# Reshaping a nanobody against an Alteromonas HPt domain-containing protein

The starting design was a 117-residue nanobody, modelled with all three CDR loops against an HPt domain-containing protein from Alteromonas.

Target sequence: MSDDVLANAEPSELSAKPEKEPNQRLNALSDEYWQKDDAIERIMGDKALFTRVCDLYSQNAPEKFKLLEKAVEGQDFTQVQVLSLKLKGMSADIGAVQLQKEFEALWELSKVADWVKVKAQLPSIGDDLNTFLELLEVA

Starting nanobody: QVQLVESGGGLVQSGDSLRLSCTASGRILRFHSVGWYRQAPGKRRELVADIFIGGDTNYADSVKGRFTISRDNTKDTVYLQMNSLKPEDTAVYYCNAESWRRSVEYWGKGTQVTVSS

Co-folded model of the target and the binder:
Amino acid sequence: MSDDVLANAEPSELSAKPEKEPNQRLNALSDEYWQKDDAIERIMGDKALFTRVCDLYSQNAPEKFKLLEKAVEGQDFTQVQVLSLKLKGMSADIGAVQLQKEFEALWELSKVADWVKVKAQLPSIGDDLNTFLELLEVA
Amino acid sequence: QVQLVESGGGLVQSGDSLRLSCTASGRILRFHSVGWYRQAPGKRRELVADIFIGGDTNYADSVKGRFTISRDNTKDTVYLQMNSLKPEDTAVYYCNAESWRRSVEYWGKGTQVTVSS
């Protein structure tokens, strides 16, 4: 079942409390970071396969990112290429378009050996990955 | 049990084309990313091209514009079309099918491509 998880806001009844922060954050992210419907269409509308691919992403992307960080620290171009392109393709499969672009940009910088910029981008990519994983968890 | 079989390798002249095929039994390749790797004597195995479940592709810079990876899920087959071959493309070419889980990864035995000048 594919739901756009994030349109709902809990009513603020007698309280002055704002709407639920996760719903507003997730709504703000959905078009920019997660093109879910496009990803499902690329696998011919197979929602069961899409769910499985998202689960595998959540299980495997964090470990591959840690390996990528280690490869960048060691300036291991071969491993940076393999890991960044793998994460790019995995992100594309689930429609995580911002992460897809970020991993591709990281690879492009590594090709010109700009290791200062490559290292500098990793914390923000890591933050974006963690945010996206939280989005997958609540979806 | 999954078996990956590469075919289409051979001896060709510089500038020629070859088409490699990687075929699996059991109609399982649509659930996997599939990649072609190559290893020349004395060198590390390197990624040549891969194709992901949703169709995204990557190419090594050395082959971009000359090689094309494609997938036919009805035949459980992934192809590598290699155009404008160069002696530097000489290697054993391996097919790899990887699910995102580490314990489910398959390699073929490889097919030799030799490009003479």

All structures were predicted, and each outcome came from comparing computed interface scores rather than from measurement. Numbering runs sequentially along each chain, not by an antibody scheme.

The nanobody's CDR2 laid Phe52 across target Lys86, Gly89 and Met90, while the backbone of Ile53 and Gly54 hydrogen-bonded to target Asp93. From CDR3, Trp100 settled among target residues including Val53, Leu56, Asn60 and Met90, and Glu98 paired with target Lys64 and Lys86. CDR1 reached target Asp46 and Leu49, and the framework met target Thr78 and Lys111.

## Round 1: R101E

R101E in CDR3 was superior by the score and became the working design. The arginine had rested against target Leu56; glutamate kept that contact and added a salt bridge to target Arg52. Reversing the charge near a basic residue probably explained the gain.

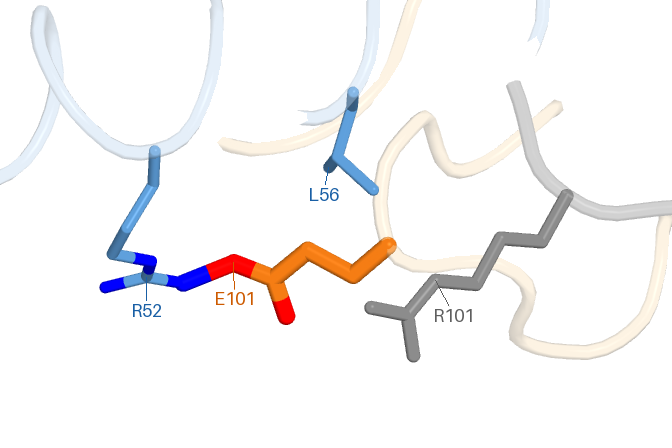
R101E, with the old side chain in gray, the new one in orange, and target Arg52 and Leu56 in blue. Here and below, any dashes link polar atoms that lie close in one sampled model; the text follows the consensus of the predictions, so the two can differ.

## Round 2: E98D

E98D in CDR3 left the score about level and was not kept. Glutamate had bridged target Lys64 and Lys86, whereas the shorter aspartate reached only Lys86. Either acid seemed adequate here.

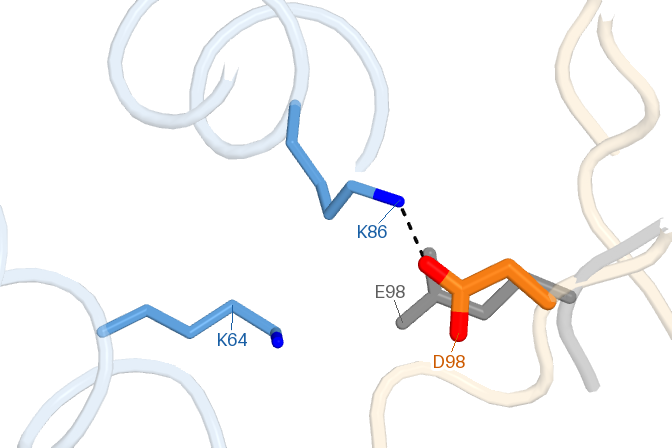
E98D beside target Lys64 and Lys86.

## Round 3: I28L and S103G

Together, I28L in CDR1 and S103G in CDR3 proved superior by the score, and both were carried forward. Neither position touched the target consistently before or after, so the contacts did not explain the gain.

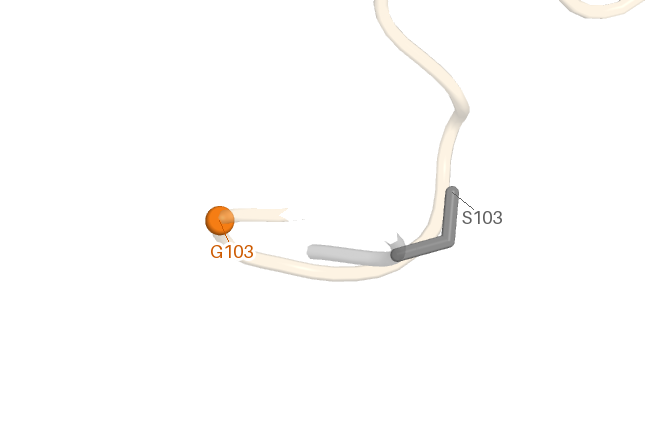
S103G, with no target residue near enough to draw.

## Round 4: R30G and N58D

Pairing R30G in CDR1 with N58D in CDR2 gave an inferior score, and the working design stood. Gly30 gave up the salt bridge to target Asp46. Asp58 formed one with target Lys88 but lost asparagine's hydrogen bond to the backbone of target Leu85, which a carboxylate cannot donate. Either loss might have outweighed the new contacts.

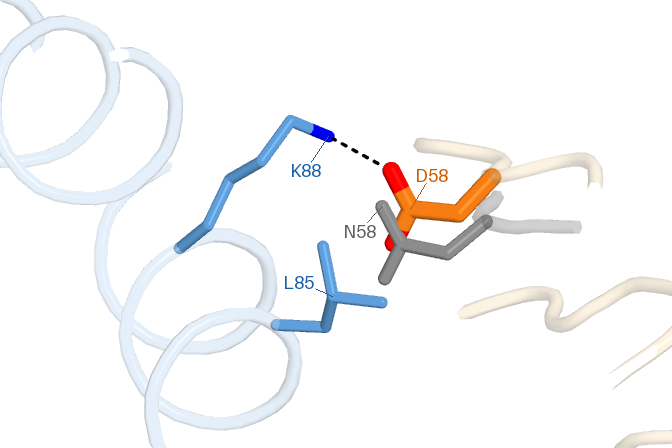
N58D beside target Leu85 and Lys88.

## Round 5: G54D and G103N

With G54D in CDR2 and G103N in CDR3, the design was far inferior by the score and was dropped. It could not be placed reliably on the target. Gly54 had bonded through its backbone to target Asp93, so an acid there may have been repelled, though Asn103 could also have contributed.

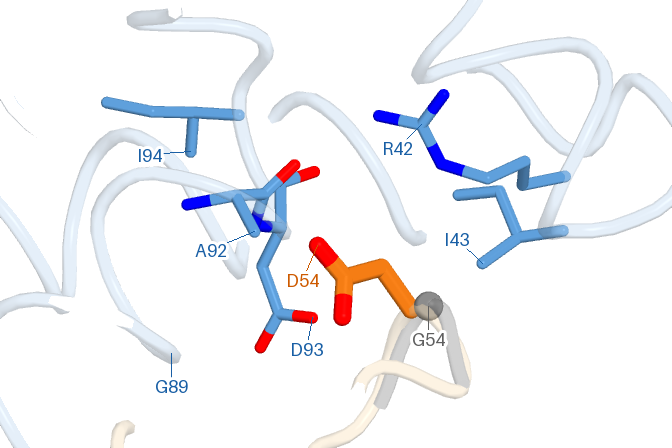
G54D among target residues including Arg42, Ile43 and Asp93.

## Round 6: I53V and G55F

The CDR2 changes I53V and G55F came out inferior by the score and were set aside. Valine preserved isoleucine's contacts with target Val53 and Asp93. Gly55 had only grazed Asp93, whereas Phe55 made a backbone hydrogen bond to it and leaned on target Arg42 and Ile43. However, binder Thr57 and Arg102 lost their polar links to target Lys88 and Glu63, perhaps offsetting the added packing.

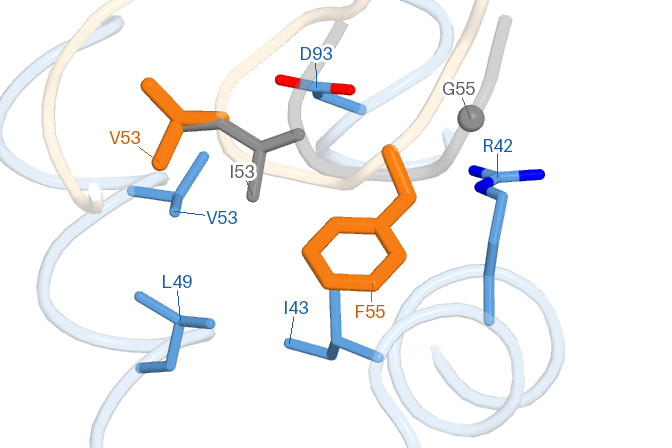
I53V and G55F with target Arg42, Ile43, Leu49, Val53 and Asp93.

## Round 7: I53M and S99Y

I53M in CDR2 with S99Y in CDR3 was far inferior by the score, and neither was retained. Methionine reached further than isoleucine, adding target Ile43 and Leu49, while position 99 still made no lasting contact. Binder Arg102 lost its salt bridge to target Glu63, but the contacts hardly explained so large a fall.

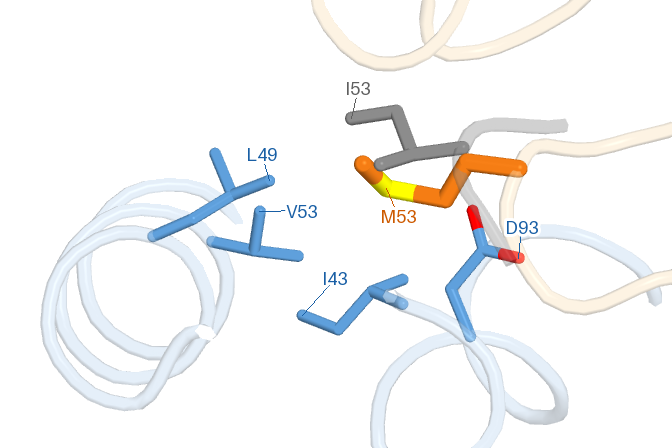
I53M with target Ile43, Leu49, Val53 and Asp93.

## Round 8: D56P and E98D

Combining D56P in CDR2 with E98D in CDR3 produced a superior score, and both entered the working design. Proline gave up the salt bridge to target Lys88 but lay against Asp93 as well as Ala92. Asp98 this time bridged both target Lys64 and Lys86, and binder His32 met target Met90. Since E98D alone had been neutral earlier, proline was the likelier contributor, perhaps by stiffening the loop, though the two may have cooperated.

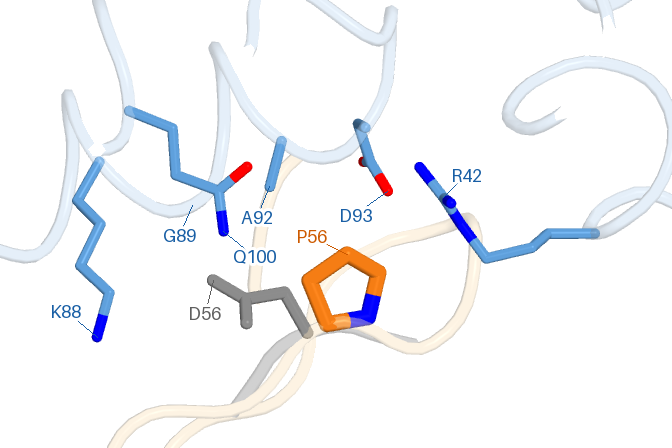
D56P near target residues including Lys88, Ala92 and Asp93.

## Round 9: W100T

By the score, W100T in CDR3 was inferior, so tryptophan stayed. Its indole had covered target Val53, Leu56, Asn60 and Met90, of which threonine reached only Leu56. CDR1 picked up contacts, but apparently could not make up for losing a broad ring on this largely nonpolar patch.

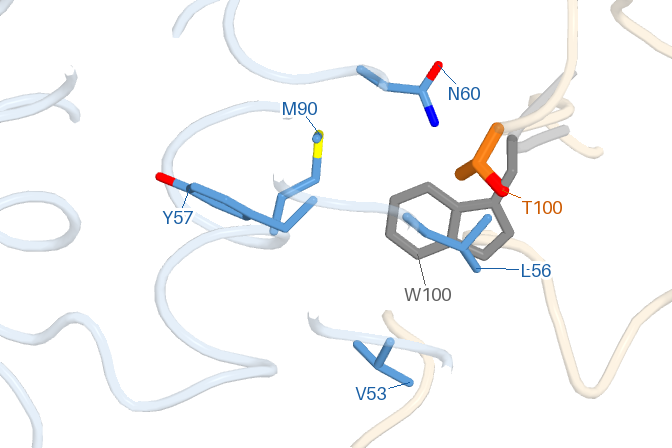
W100T with target Val53, Leu56, Tyr57, Asn60 and Met90.

## Round 10: H32F and G103S

H32F in CDR1, together with the CDR3 reversion G103S, scored as inferior and was discarded. Histidine had touched target Met90, whereas phenylalanine found no stable partner. Position 103 stayed out of contact, but the reversion undid part of round 3, so either change could have been responsible.

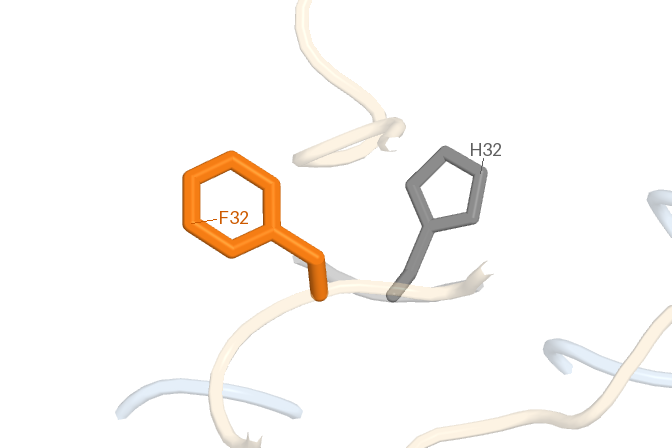
H32F, with no target residue within drawing distance.

## Round 11: F52Y and D98E

The variant carrying F52Y in CDR2 and D98E in CDR3 was far inferior by the score and went no further. Tyrosine kept phenylalanine's contacts and added target Asp93, glutamate held both target lysines, and binder Trp100 lost target Asn60. Given the similar showing of the two acids in round 2, suspicion fell on the tyrosine, whose hydroxyl may have been costly to bury.

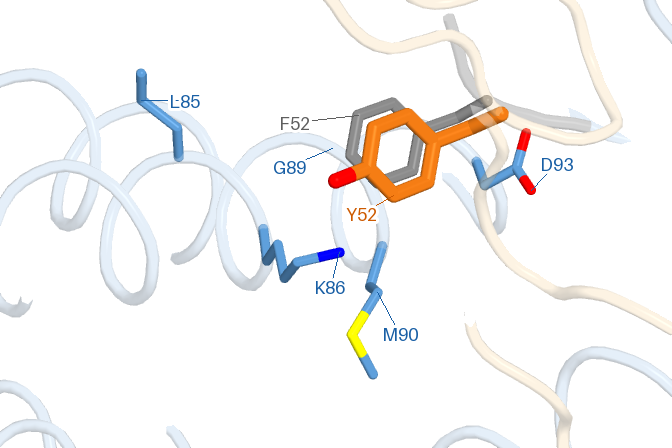
F52Y with target Leu85, Lys86, Gly89, Met90 and Asp93.

## Round 12: G54W and D98Y

G54W in CDR2 and D98Y in CDR3 gave a far inferior score, leaving the working design as it was. No dependable pose emerged. Tryptophan may have crowded the backbone's approach to target Asp93, and tyrosine removed the charge that had paired with target Lys64 and Lys86.

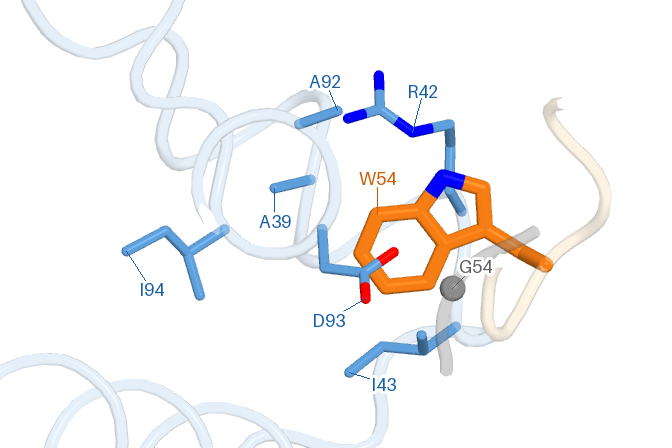
G54W among target residues including Arg42, Ile43 and Asp93.

## Round 13: P56L and R102Y

Introducing P56L in CDR2 and R102Y in CDR3 made the design inferior by the score, and neither was kept. Leucine touched target Lys88 and Ala92 instead of Ala92 and Asp93. Tyrosine traded the salt bridge with target Glu63 for contact with target Leu67. Binder Phe52 and Trp100 also lost some packing, suggesting a looser fit.

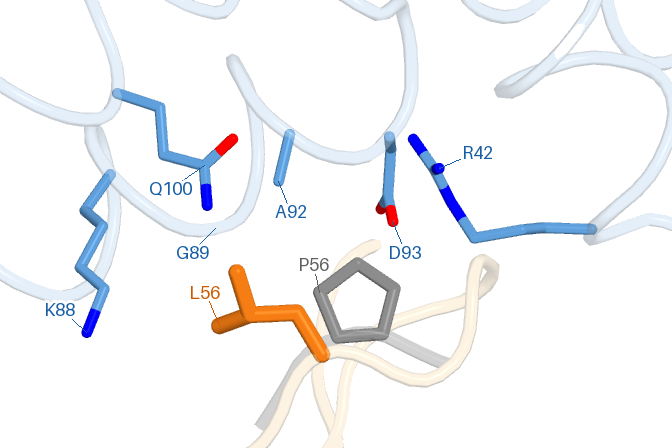
P56L near target residues including Lys88, Ala92 and Asp93.

## Round 14: I53D and D98W

I53D in CDR2 plus D98W in CDR3 was far inferior by the score and was rejected. The placement was too uncertain to read contacts from. Plausibly, Asp53 brought a like charge near target Asp93, or Trp98 left target Lys64 and Lys86 without their acidic partner.

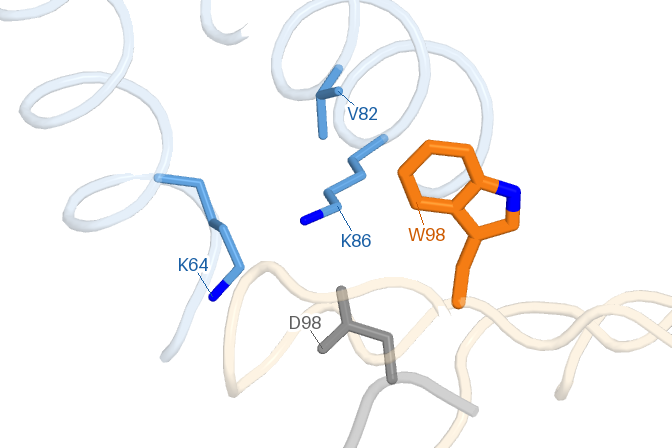
D98W with target Lys64, Val82 and Lys86.

## Round 15: D50W and G55F

The score for D50W with G55F, both in CDR2, was far inferior, and the pair was dropped. Asp50 and Gly55 had only brushed target Lys86 and Asp93, respectively, yet the variant had no trustworthy pose. Phe55 had been accommodated in round 6, which pointed tentatively to Trp50 or to their combined bulk.

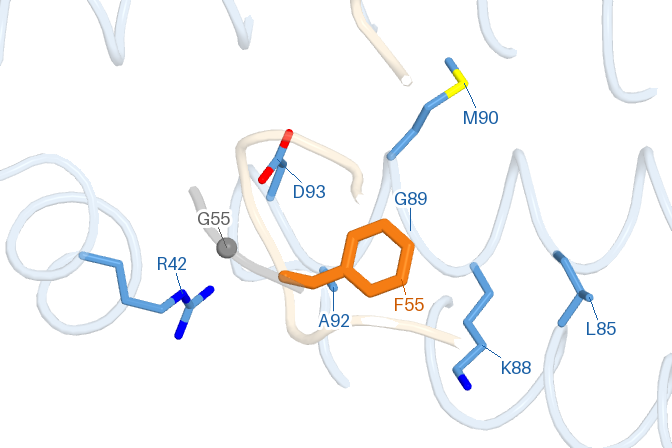
G55F near target residues including Arg42, Ala92 and Asp93.

## Round 16: S33I

On its own, S33I in CDR1 was far inferior by the score, so serine remained. Its hydroxyl had hydrogen-bonded to target Lys86, which isoleucine scarcely reached. Binder Ile53 also lost its backbone bond to target Asp93, suggesting that the branched, nonpolar side chain disturbed CDR2 as well.

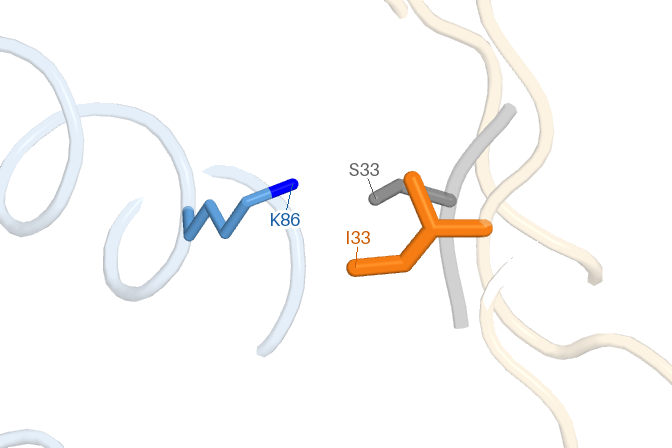
S33I beside target Lys86.

## Round 17: W100Y

W100Y in CDR3 turned out inferior by the score and was not adopted. Tyrosine retained target Met90 and hydrogen-bonded to Asp93, but let go of Val53, Leu56 and Asn60. As with threonine, reduced coverage of this patch was the likely cost.

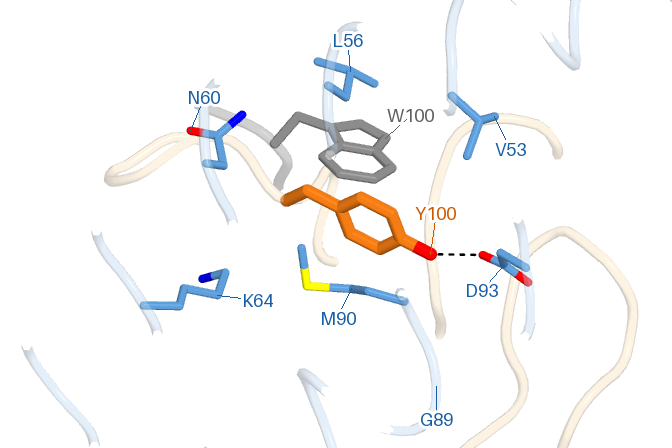
W100Y among target residues including Val53, Leu56, Met90 and Asp93.

## Round 18: D50H and G54I

The CDR2 pair D50H and G54I was far inferior by the score, and the working design held. Ile54 kept the backbone bond to target Asp93 and added packing against target Ile43 and Val53. His50 lost aspartate's marginal contact with target Lys86, while binder Ser33 lost its bond to that lysine and binder His32 and Phe52 came off target Met90. The new packing may have come at the expense of the central fit.

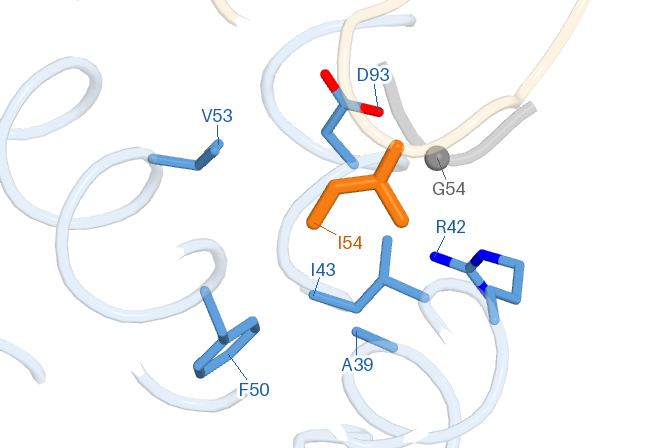
G54I among target residues including Ile43, Val53 and Asp93.

## The final design

The best design was the one from round 8, carrying I28L, D56P, E98D, R101E and S103G. It was far superior to the start by the score, and its interface was predicted with confidence.

Final nanobody: QVQLVESGGGLVQSGDSLRLSCTASGRLLRFHSVGWYRQAPGKRRELVADIFIGGPTNYADSVKGRFTISRDNTKDTVYLQMNSLKPEDTAVYYCNADSWERGVEYWGKGTQVTVSS

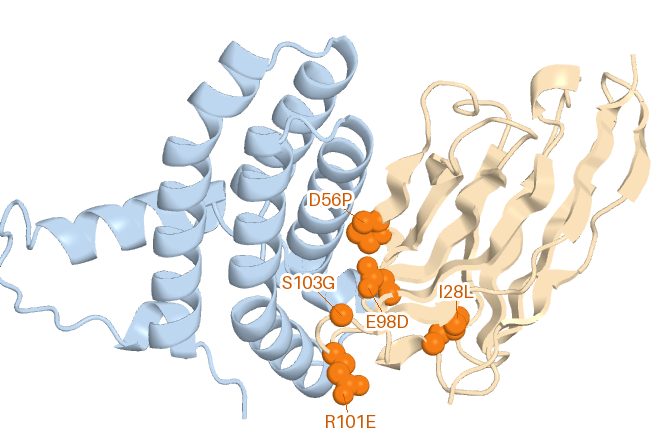
The final complex, with the target in pale blue, the nanobody in pale orange, and side chains that differ from the start as orange spheres.

## What this target wants from a binder

The predictions favored two aromatic anchors: binder Phe52 over target Lys86, Gly89 and Met90, and binder Trp100 across target Val53, Leu56, Asn60 and Met90. Neither threonine nor tyrosine could stand in for the tryptophan.

Around these, they favored matched polar partners. Target Lys86 took a hydrogen bond with the small binder Ser33 and shared an acid at binder position 98 with target Lys64. Binder Asn58 bonded to target Leu85 and Lys88, while binder Asp61 and Arg102 paired with target Lys111 and Glu63. Glutamate was preferred to arginine at binder position 101, although its salt bridge did not persist in the final model.

In CDR2, the favored arrangement presented the backbone of Ile53 and Gly54 to target Asp93, with Pro56 alongside. The predictions argued against a bulky nonpolar residue at binder position 33 and, on the evidence of paired changes only, against replacing Gly54 or Gly55, putting tyrosine at 52, or placing rings at 50 or 98. Added contacts alone were a poor guide, since several variants gained packing and still scored lower.